# A nanobody against a phage head-tail adaptor

The target was a phage head-tail adaptor, a protein that helps join a bacteriophage's capsid to its tail. The site lay mostly on its strands and mixed hydrophobic side chains with acidic and basic ones. The binder was a nanobody (VHH) of 122 residues. All structures here were modeled, so every effect on binding should be read as a prediction, not a measurement.

Target sequence: MQAGLLTEIISFLRSETVRDTLGGTSEKWIEVLKKRACVRFKSGVRREVNSEILNSFSITITIRYCKDINEKMRIEYENRKYNILSINRDRKQQSTVIEAEVVNE

Starting nanobody: QVQLQESGGGSVQAGGSLKLSCAASGRTISKDFMGWFRQAPGQDREFVATINPNGYTLYADSVKGRFTISRDNAKNTGYLQMNSLKPEDTAVYYCAAGLVGGLYDEDDYDYWGQGTQVTVSS

The predicted pose of the binder on its target:
Amino acid sequence: MQAGLLTEIISFLRSETVRDTLGGTSEKWIEVLKKRACVRFKSGVRREVNSEILNSFSITITIRYCKDINEKMRIEYENRKYNILSINRDRKQQSTVIEAEVVNE
Amino acid sequence: QVQLQESGGGSVQAGGSLKLSCAASGRTISKDFMGWFRQAPGQDREFVATINPNGYTLYADSVKGRFTISRDNAKNTGYLQMNSLKPEDTAVYYCAAGLVGGLYDEDDYDYWGQGTQVTVSS
């Protein structure tokens, strides 16, 4: 794995449950990791969900081999959040390739 | 040249306390992850704690409730308060810092100290 190709920095977020002062609970996304990465954008994909049309933007992210991430985390890059769709680890290349899709808010 | 210098190590009886310091020079750490790792003889280096630039902290399960990581950006220094020490905490403790870092992977941090010995007697 050539480290010089990892020119970007991305953040991995983990969801934590927090309680407010009124006894309610909510989800808070906490930055738990920053990694050097190669980021490649894919073209947007339109899809229909529950009779709505949603724009879906996806990225492919390559980092070095990493066991400490999972699909329940989110990625933050350039002020956008992405859901992780897949994580493919390759011991030969010492790399991890992540497919991710923007979180529509 | 960036340097991290640990201090505050030493010997203590089980149940005692120590506070480690990690002074940084050559770089302002206010935007860095800072972390503490430890290595006992014959073991791999293991994660102890990390603090992100916003003040969120994470701890290894083995130290939760006993150790507290903190930082003082005005002094460019990180800290690890270690309470209720056990013989199993005996190790060389290393400070780490960098724009990348966080969770358990030591390879993420750009800068490392030389380590300080902590020995806990039963």
């Amino acid at each position: 794995m050539q480290a010089g190709l990892l020119t970007e920095i991305i953040s991995f977020l983990r969801s934590e449950t927090v309680r407010d002062t009124l006894g309610g609970t909510s989800e808070k996304w906490i930055e738990v990791l920053k990694k050097r990465a190669c980021v490649r954008f894919k073209s947007g994909v339109r899809r229909e969900v529950n009779s709505e049309i949603l724009n879906s933007f996806s990225i492919t992210i390559t980092i070095r081999y990493c066991k400490d991430i999972n699909e329940k985390m989110r990625i933050e890059y350039e002020n956008r959040k992405y859901n992780i769709l897949s994580i493919n680890r390759d011991r030969k290349q010492q790399s991890t390739v992540i497919e991710a899709e923007v979180v529509n808010e | 040249q960036v340097q991290l210098q640990e201090s505050g190590g030493g010997s203590v009886q089980a149940g005692g306390s120590l506070k480690l310091s990690c002074a940084a020079s050559g770089r302002t750490i206010s935007k860095d992850f800072m972390g503490w790792f430890r290595q006992a003889p014959g073991q791999d280096r293991e994660f102890v704690a990390t603090i992100n630039p916003n003040g969120y902290t994470l701890y290894a399960d083995s130290v939760k409730g006993r150790f507290t990581i903190s930082r003082d950006n005005a002094k460019n220094t990180g800290y690890l308060q270690m309470n209720s020490l056990k013989p199993e905490d005996t190790a060389v403790y290393y400070c780490a810092a960098g724009l990348v870092g966080g969770l358990y992977d030591e390879d993420d941090y750009d800068y490392w100290g030389q380590g300080t010995q902590v020995t806990v007697s039963s």

Numbering runs sequentially along each chain and follows no antibody scheme.

## The site and the starting interface

The target presented I9, R14, E16, the run from I30 to R36, and R64 on strands, with D68 in a loop.

In the starting nanobody, F33 of CDR1 lay across target E31, V32, L33 and K34. In CDR2, N52 hydrogen-bonded to the backbone of target E31, while Y56 and L58 rested on target I30 and V32, respectively.

CDR3 supplied the rest. V100 sat against target I9, K34, K35 and R36, and G101 and L103 formed backbone-to-backbone hydrogen bonds with target K34 and V32, respectively. Y104 touched target D68. Salt bridges joined D105 to target K35, D108 to target K35 and R64, and D110 to target R36.

## Side chains facing target V32 and K35

The predicted verdict on L58->Q in CDR2 was improved binding. Leucine had simply rested on target V32. Glutamine kept that contact and added hydrogen bonds to the V32 backbone and to target R14, so its amide probably made use of polar groups that leucine could not satisfy. Elsewhere, the backbone of binder Y104 gained a hydrogen bond to target D68, and binder L103 lost its backbone bond to V32. This variant became the running best.

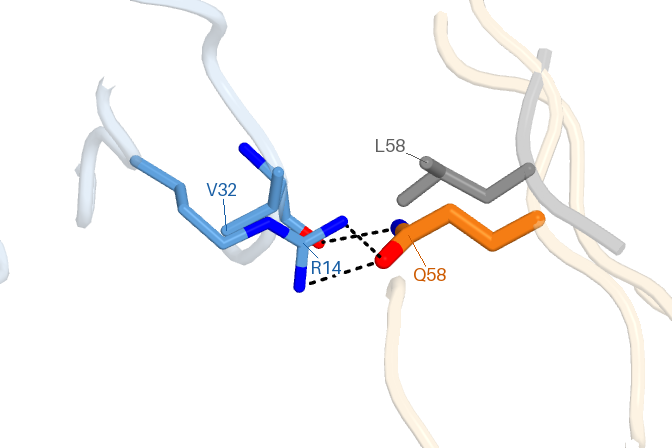
L58->Q beside target R14 and V32, with the old side chain in gray, the new one in orange and target residues in blue. The close-ups each come from a single predicted structure, whose polar contacts are dashed; only those that persist from model to model count as bonds in the text.

The D108->E variant, altered in CDR3, was predicted to bind about as strongly as the running best. Like aspartate, glutamate lay against target K35 and formed salt bridges with K35 and R64, suggesting that this basic pair could accommodate a longer acid. Binder L103 regained its backbone bond, while hydrogen bonds from binder Y56, Q58 and Y104 to target R14, V32 and D68, respectively, disappeared. The mutation was not kept.

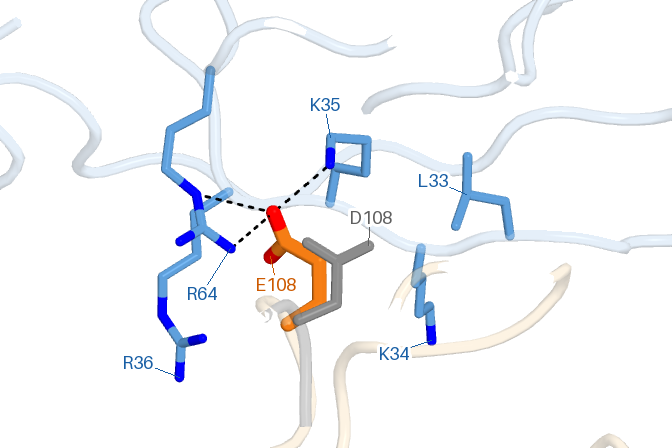
D108->E with target K35, R36 and R64.

Predicted binding of the target after D108->Y deteriorated sharply. The nanobody could no longer be placed reliably, so there were no new contacts to read. Tyrosine removed the charge that had paired with target K35 and R64 and put a bulky ring in its place. Since glutamate had been tolerated, the lost charge was a likely cause, though size may have contributed. D108 stayed.

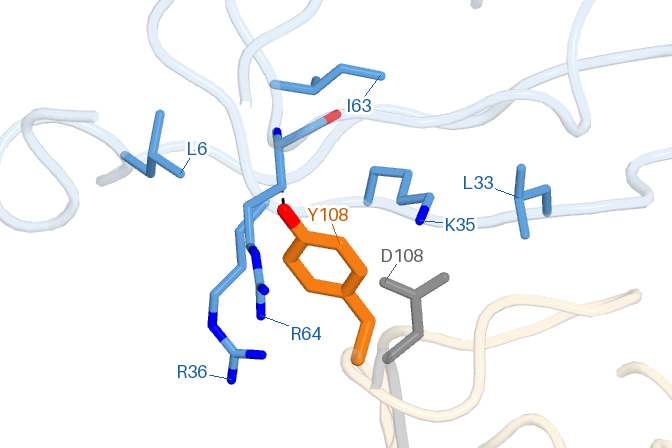
D108->Y with target K35, R36, I63 and R64.

The thing to know about I29->V with F33->Y, both in CDR1, was that the pair strengthened the modeled interaction. Binder position 29 made no consistent contact with the target before or after. Y33 preserved the ring's packing across target E31 through K34 and added hydrogen bonds to E31 and the backbone of target L33. The new hydroxyl was the more plausible source of the gain, but neither mutation was tried alone. Both entered the running best.

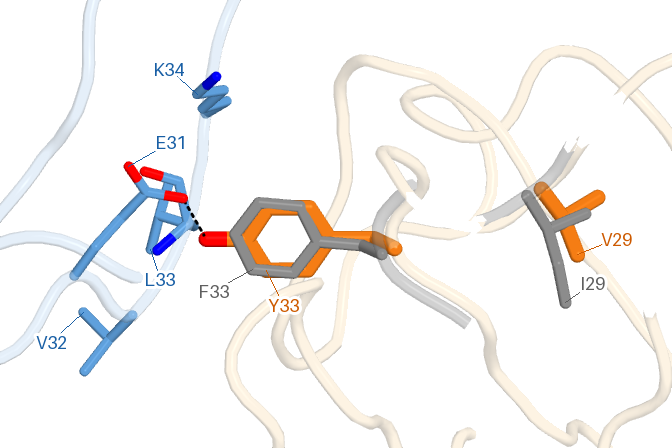
I29->V and F33->Y with target E31, V32, L33 and K34.

## CDR3 along the target strand

For G101->D, the computed verdict was greatly reduced binding. Glycine had hydrogen-bonded through its backbone to the backbone of target K34, and with aspartate no dependable bound arrangement emerged. Glycine allows close approach and backbone angles that other residues disfavor, and either property may have been needed here. The running best kept G101.

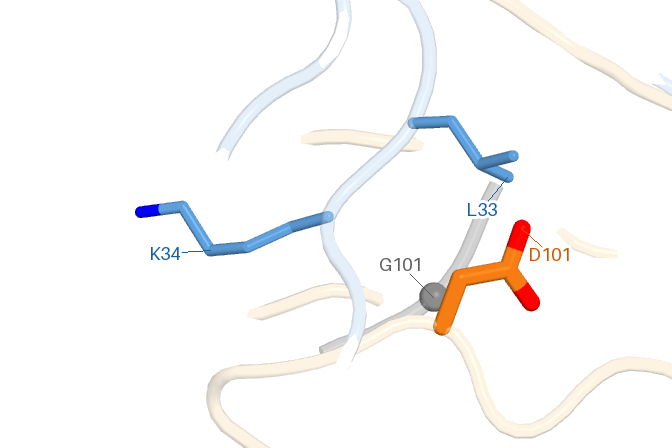
G101->D next to target L33 and K34.

The variant carrying G102->T and L103->Y was expected to bind less strongly. G102 had only grazed target V32 and L33, whereas threonine hydrogen-bonded to target D68. Y103 lay against target L33 and D68, as leucine had. Farther away, binder Y33 lost its packing on target E31 and V32, and binder Y56 lost a hydrogen bond to target E16. The bulkier loop may have shifted the other CDRs, although the effect could not be assigned to either mutation. Neither was kept.

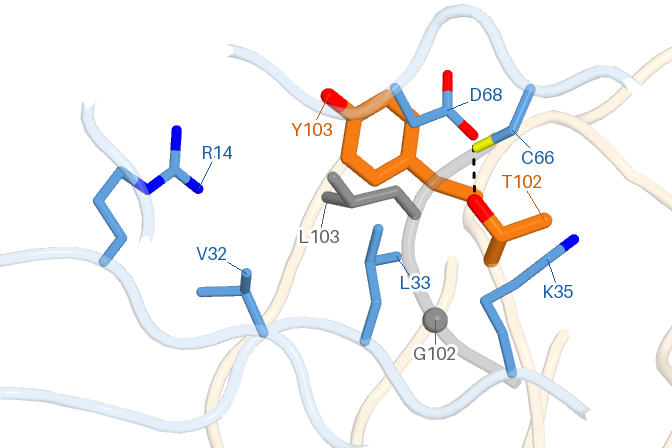
G102->T and L103->Y with target V32, L33, K35 and D68.

After G102->N with Y104->N, modeled binding of the target deteriorated. N102 came to rest on target K35, but N104 only brushed target D68, where tyrosine had provided packing and a backbone hydrogen bond. Binder Y56 also lost its contacts with target E16, and binder Q58 its hydrogen bond to target R14. Losing the ring, the glycine's flexibility or both could have been responsible. The running best was unchanged.

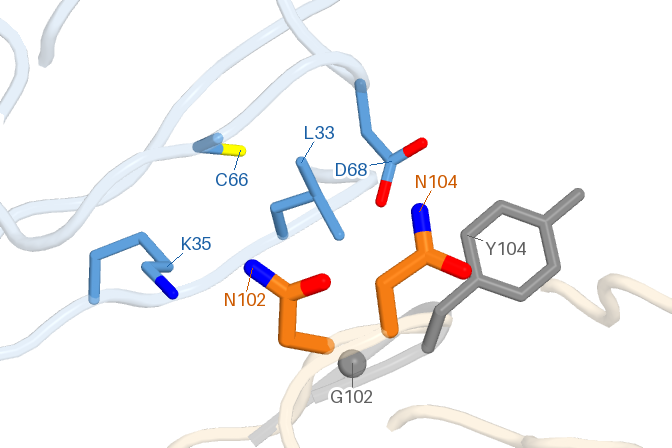
G102->N and Y104->N near target K35 and D68, with the old binder laid onto the new pose.

The point to note about G101->R with D108->N was that together they greatly weakened the predicted interaction. No trustworthy complex was obtained. Arginine put a long side chain where glycine had met the backbone of target K34, and asparagine neutralized the acid that had paired with target K35 and R64. This variant could not separate the two effects, and it was set aside.

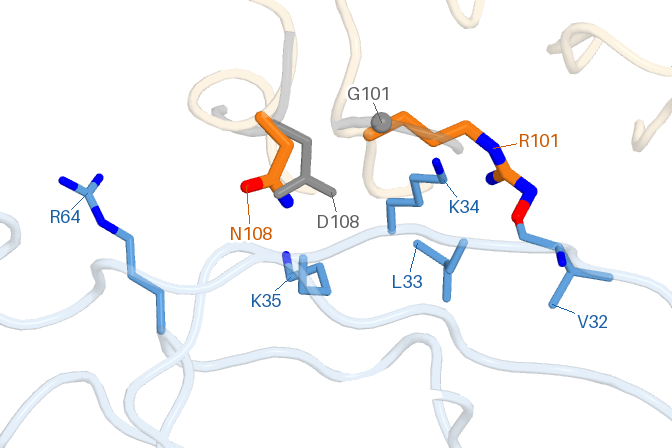
G101->R and D108->N with target K34, K35 and R64.

The verdict on G101->R alone was a large predicted loss of binding. Again the nanobody had no well-defined position, so arginine was sufficient for the loss even with D108 intact. Side chains of opposite charge had now fared alike, which pointed to crowding or backbone geometry beside target K34 more than to charge. Glycine was retained.

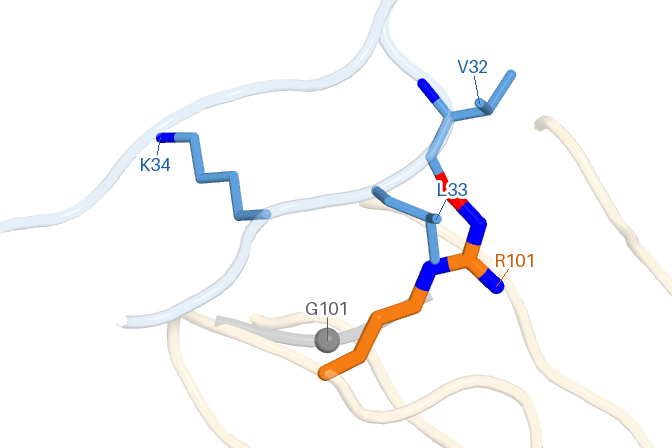
G101->R beside target V32, L33 and K34.

The V100->D variant was computed to bind far less strongly. Valine had nestled against target I9, K34, K35 and R36, while aspartate gave no reliable placement. An acid might seem suited to such basic neighbors, but lysine and arginine also have long nonpolar stems. Together with I9, these probably made a surface on which burying a carboxylate was costly. The mutation was dropped.

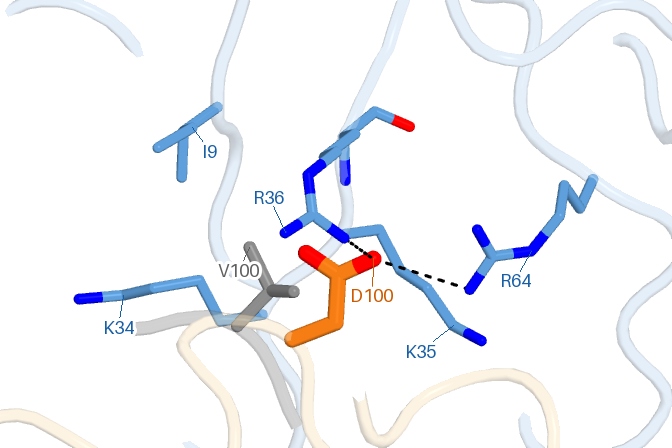
V100->D among target I9, K34, K35 and R36.

## The central contacts and the CDR3 aspartates

Predicted binding after Y33->W with V100->S remained comparable. Tryptophan still covered target E31 through K34 but lacked tyrosine's hydrogen bonds, and serine touched only target K35. The backbones of binder Y104 and D105 also lost hydrogen bonds to target D68. These thinner contacts did not explain the level result, and one mutation may have offset the other. Neither was carried forward.

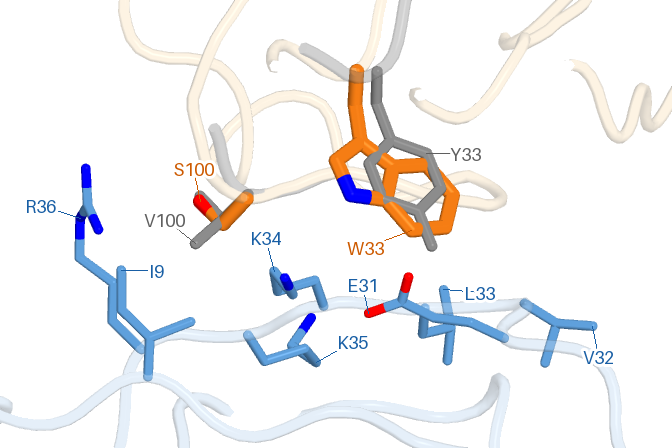
Y33->W and V100->S with target I9 and the stretch from E31 to R36.

The thing to know about V100->T was that it strengthened the predicted interaction with the target. Threonine kept valine's packing against target I9, K34 and K35 but not R36, and binder Y104 and D105 lost their backbone bonds to target D68. The contacts therefore did not account for the gain. Possibly threonine, branched like valine but carrying an uncharged hydroxyl, better suited a partly polar surface. This variant became the running best.

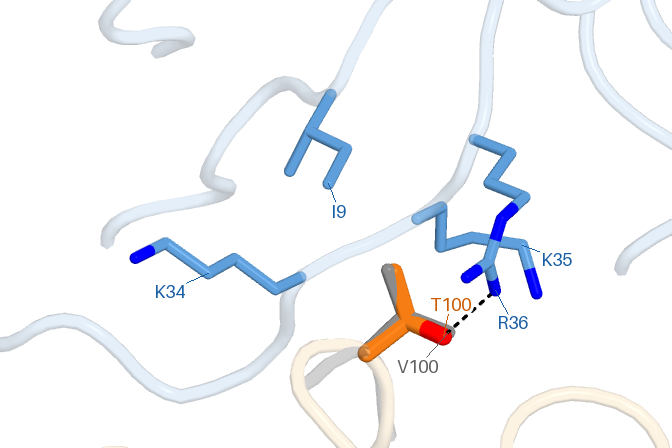
V100->T against target I9, K34, K35 and R36.

On D105->Y, the modeled verdict was reduced binding. Aspartate had formed a salt bridge with target K35. Tyrosine instead lay against target C66 and D68, with hydrogen bonds to D68 and to the backbones of target K67 and D68. Binder Q58 lost its bond to target R14, and binder L99 its contact with target I9. The new loop contacts apparently did not repay these losses and that of the charge pair, so D105 stayed.

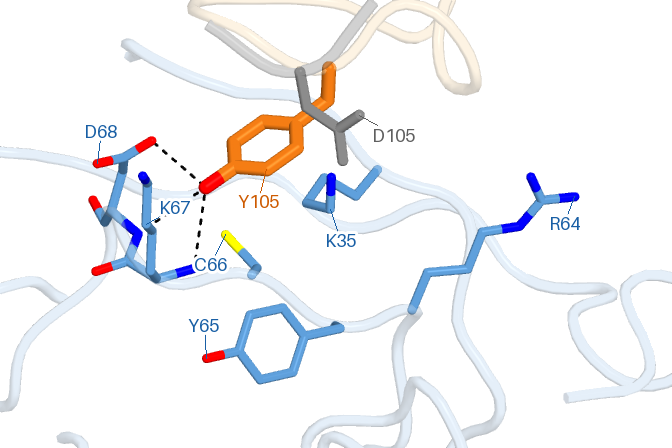
D105->Y with target K35 and the stretch from R64 to D68.

The variant combining Y33->D and T100->I was predicted to bind much less strongly. Its position on the target was too uncertain to interpret. Aspartate removed the ring that had covered target E31 through K34 and would have brought a negative charge near E31. Isoleucine added bulk where threonine had met target I9, K34 and K35. The lost ring was a plausible cause, but neither mutation was isolated, and both were discarded.

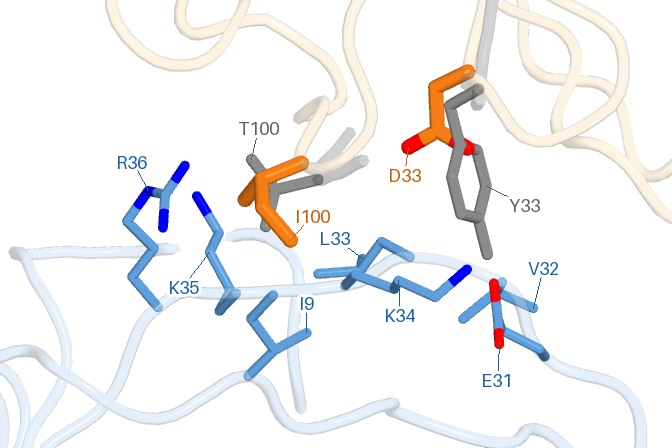
Y33->D and T100->I with target I9, E31, L33, K34 and K35.

Computed binding of the target after G101->P with D110->R deteriorated severely, and no credible bound arrangement remained. Proline restricts the backbone and lacks an amide hydrogen, which probably suited the pairing with target K34 poorly. Arginine reversed the charge of the binder residue that had formed a salt bridge with target R36. Given the earlier results at binder position 101, proline might have sufficed, leaving the cost of the charge reversal unknown. The running best stood.

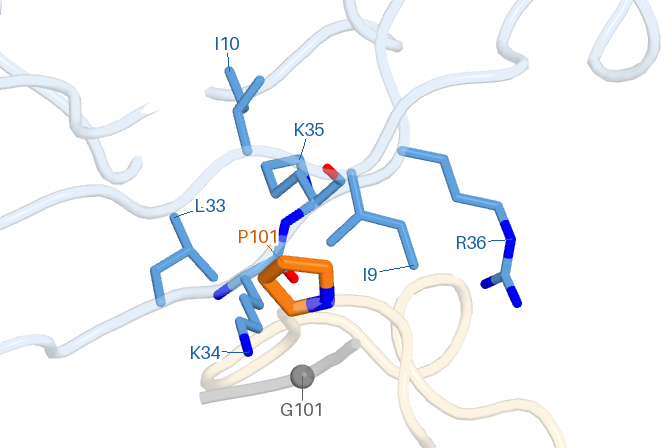
G101->P near target I9, L33, K34 and K35, with the variant laid onto the earlier design's pose.

## The CDR2 rim and the CDR3 backbone

What stood out about N54->Y in CDR2 was that it left the predicted interaction essentially alone. Asparagine had made no lasting contact with the target, and the much larger tyrosine only skimmed target E31. This position seemed to lie at the rim, with room for a ring but little for it to engage. N54 was retained.

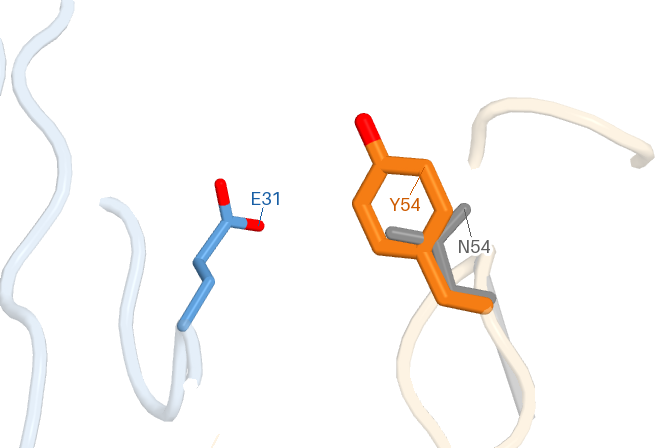
N54->Y near target E31.

The verdict on G101->R, this time in the running best containing T100, was greatly reduced binding in the prediction. Where glycine had paired with the backbone of target K34, arginine once more left the complex without a reliable geometry. The neighboring threonine had evidently not relaxed the preference for glycine, and the mutation was not kept.

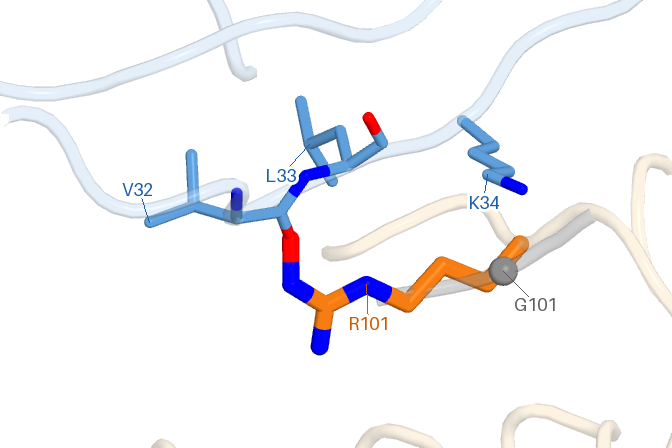
G101->R with target V32, L33 and K34.

The D107->Y variant was expected to bind about as strongly as the running best. D107 had hydrogen-bonded to target R64 through its backbone, while tyrosine made no persistent contact. Unlike binder D105 and D108, this CDR3 aspartate had formed no salt bridge with the target, which may explain why its charge was dispensable. The running best kept D107.

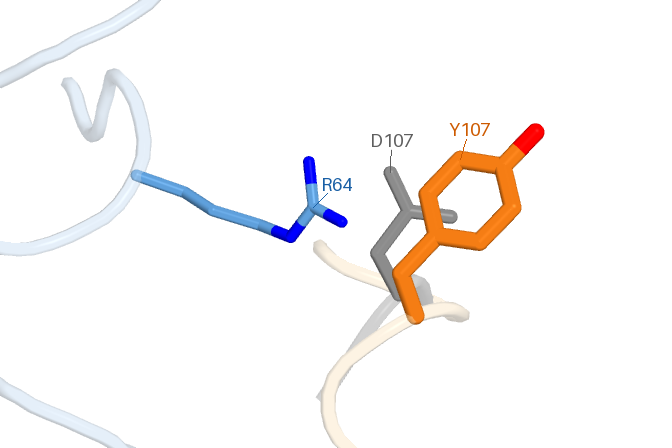
D107->Y near target R64.

Modeled binding of the target after L103->P improved. Leucine had rested on target L33 and D68, whereas proline made only glancing contact with target V32 and L33, and binder Q58 lost its hydrogen bond to target R14. The contacts offered no explanation for the gain. One possibility was that proline, following two glycines, stiffened CDR3 in a shape that fitted the target. The mutation was carried forward.

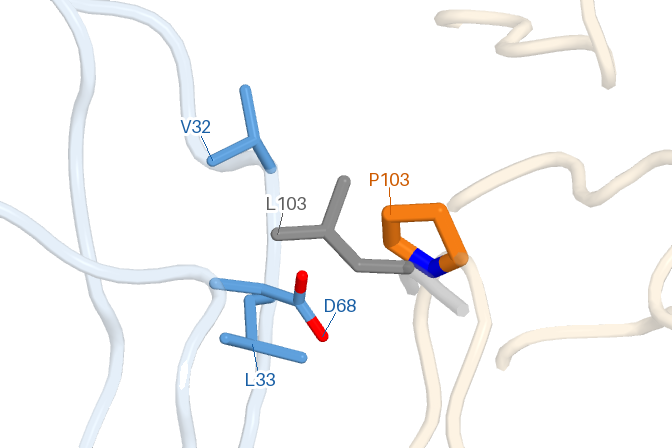
L103->P beside target V32, L33 and D68.

## The whole interface

The best design overall carried I29->V, F33->Y, L58->Q, V100->T and L103->P. It was predicted to bind far better than the starting nanobody, and its interface was modeled with confidence.

Final nanobody: QVQLQESGGGSVQAGGSLKLSCAASGRTVSKDYMGWFRQAPGQDREFVATINPNGYTQYADSVKGRFTISRDNAKNTGYLQMNSLKPEDTAVYYCAAGLTGGPYDEDDYDYWGQGTQVTVSS

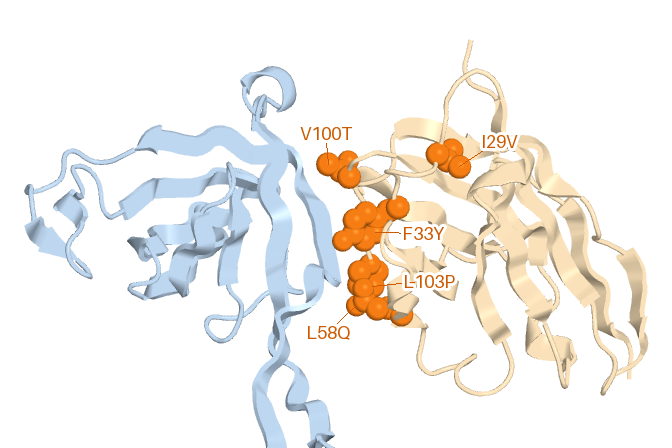
The final complex, with the target in pale blue, the binder in pale orange and side chains that differ from the start as orange spheres.

## What this target wanted from a binder

The predictions favored a binder that followed the target strand from I30 to R36 closely and added hydrogen bonds without giving up packing. At binder position 33 this meant an aromatic ring, with tyrosine also reaching target E31 and the L33 backbone. At position 58 it meant glutamine against target V32, alongside the contacts of binder N52 and Y56.

In CDR3, the predictions favored a small, uncharged residue at 100, preferably threonine, and glycine at 101 against the backbone of target K34. Proline was preferred to leucine at 103 despite making little contact. Acids at binder positions 105, 108 and 110 complemented target K35, R64 and R36, with either aspartate or glutamate serving at 108. Positions 54 and 107 accepted tyrosine with no clear effect.

The changes to avoid, on these predictions, were replacing G101, placing aspartate at 100, and trading the acid at 105 or 108 for tyrosine. Replacing binder G102, Y104 or D110, or putting aspartate at 33, also accompanied weaker predicted binding, but only in paired mutations, so those cautions were less certain.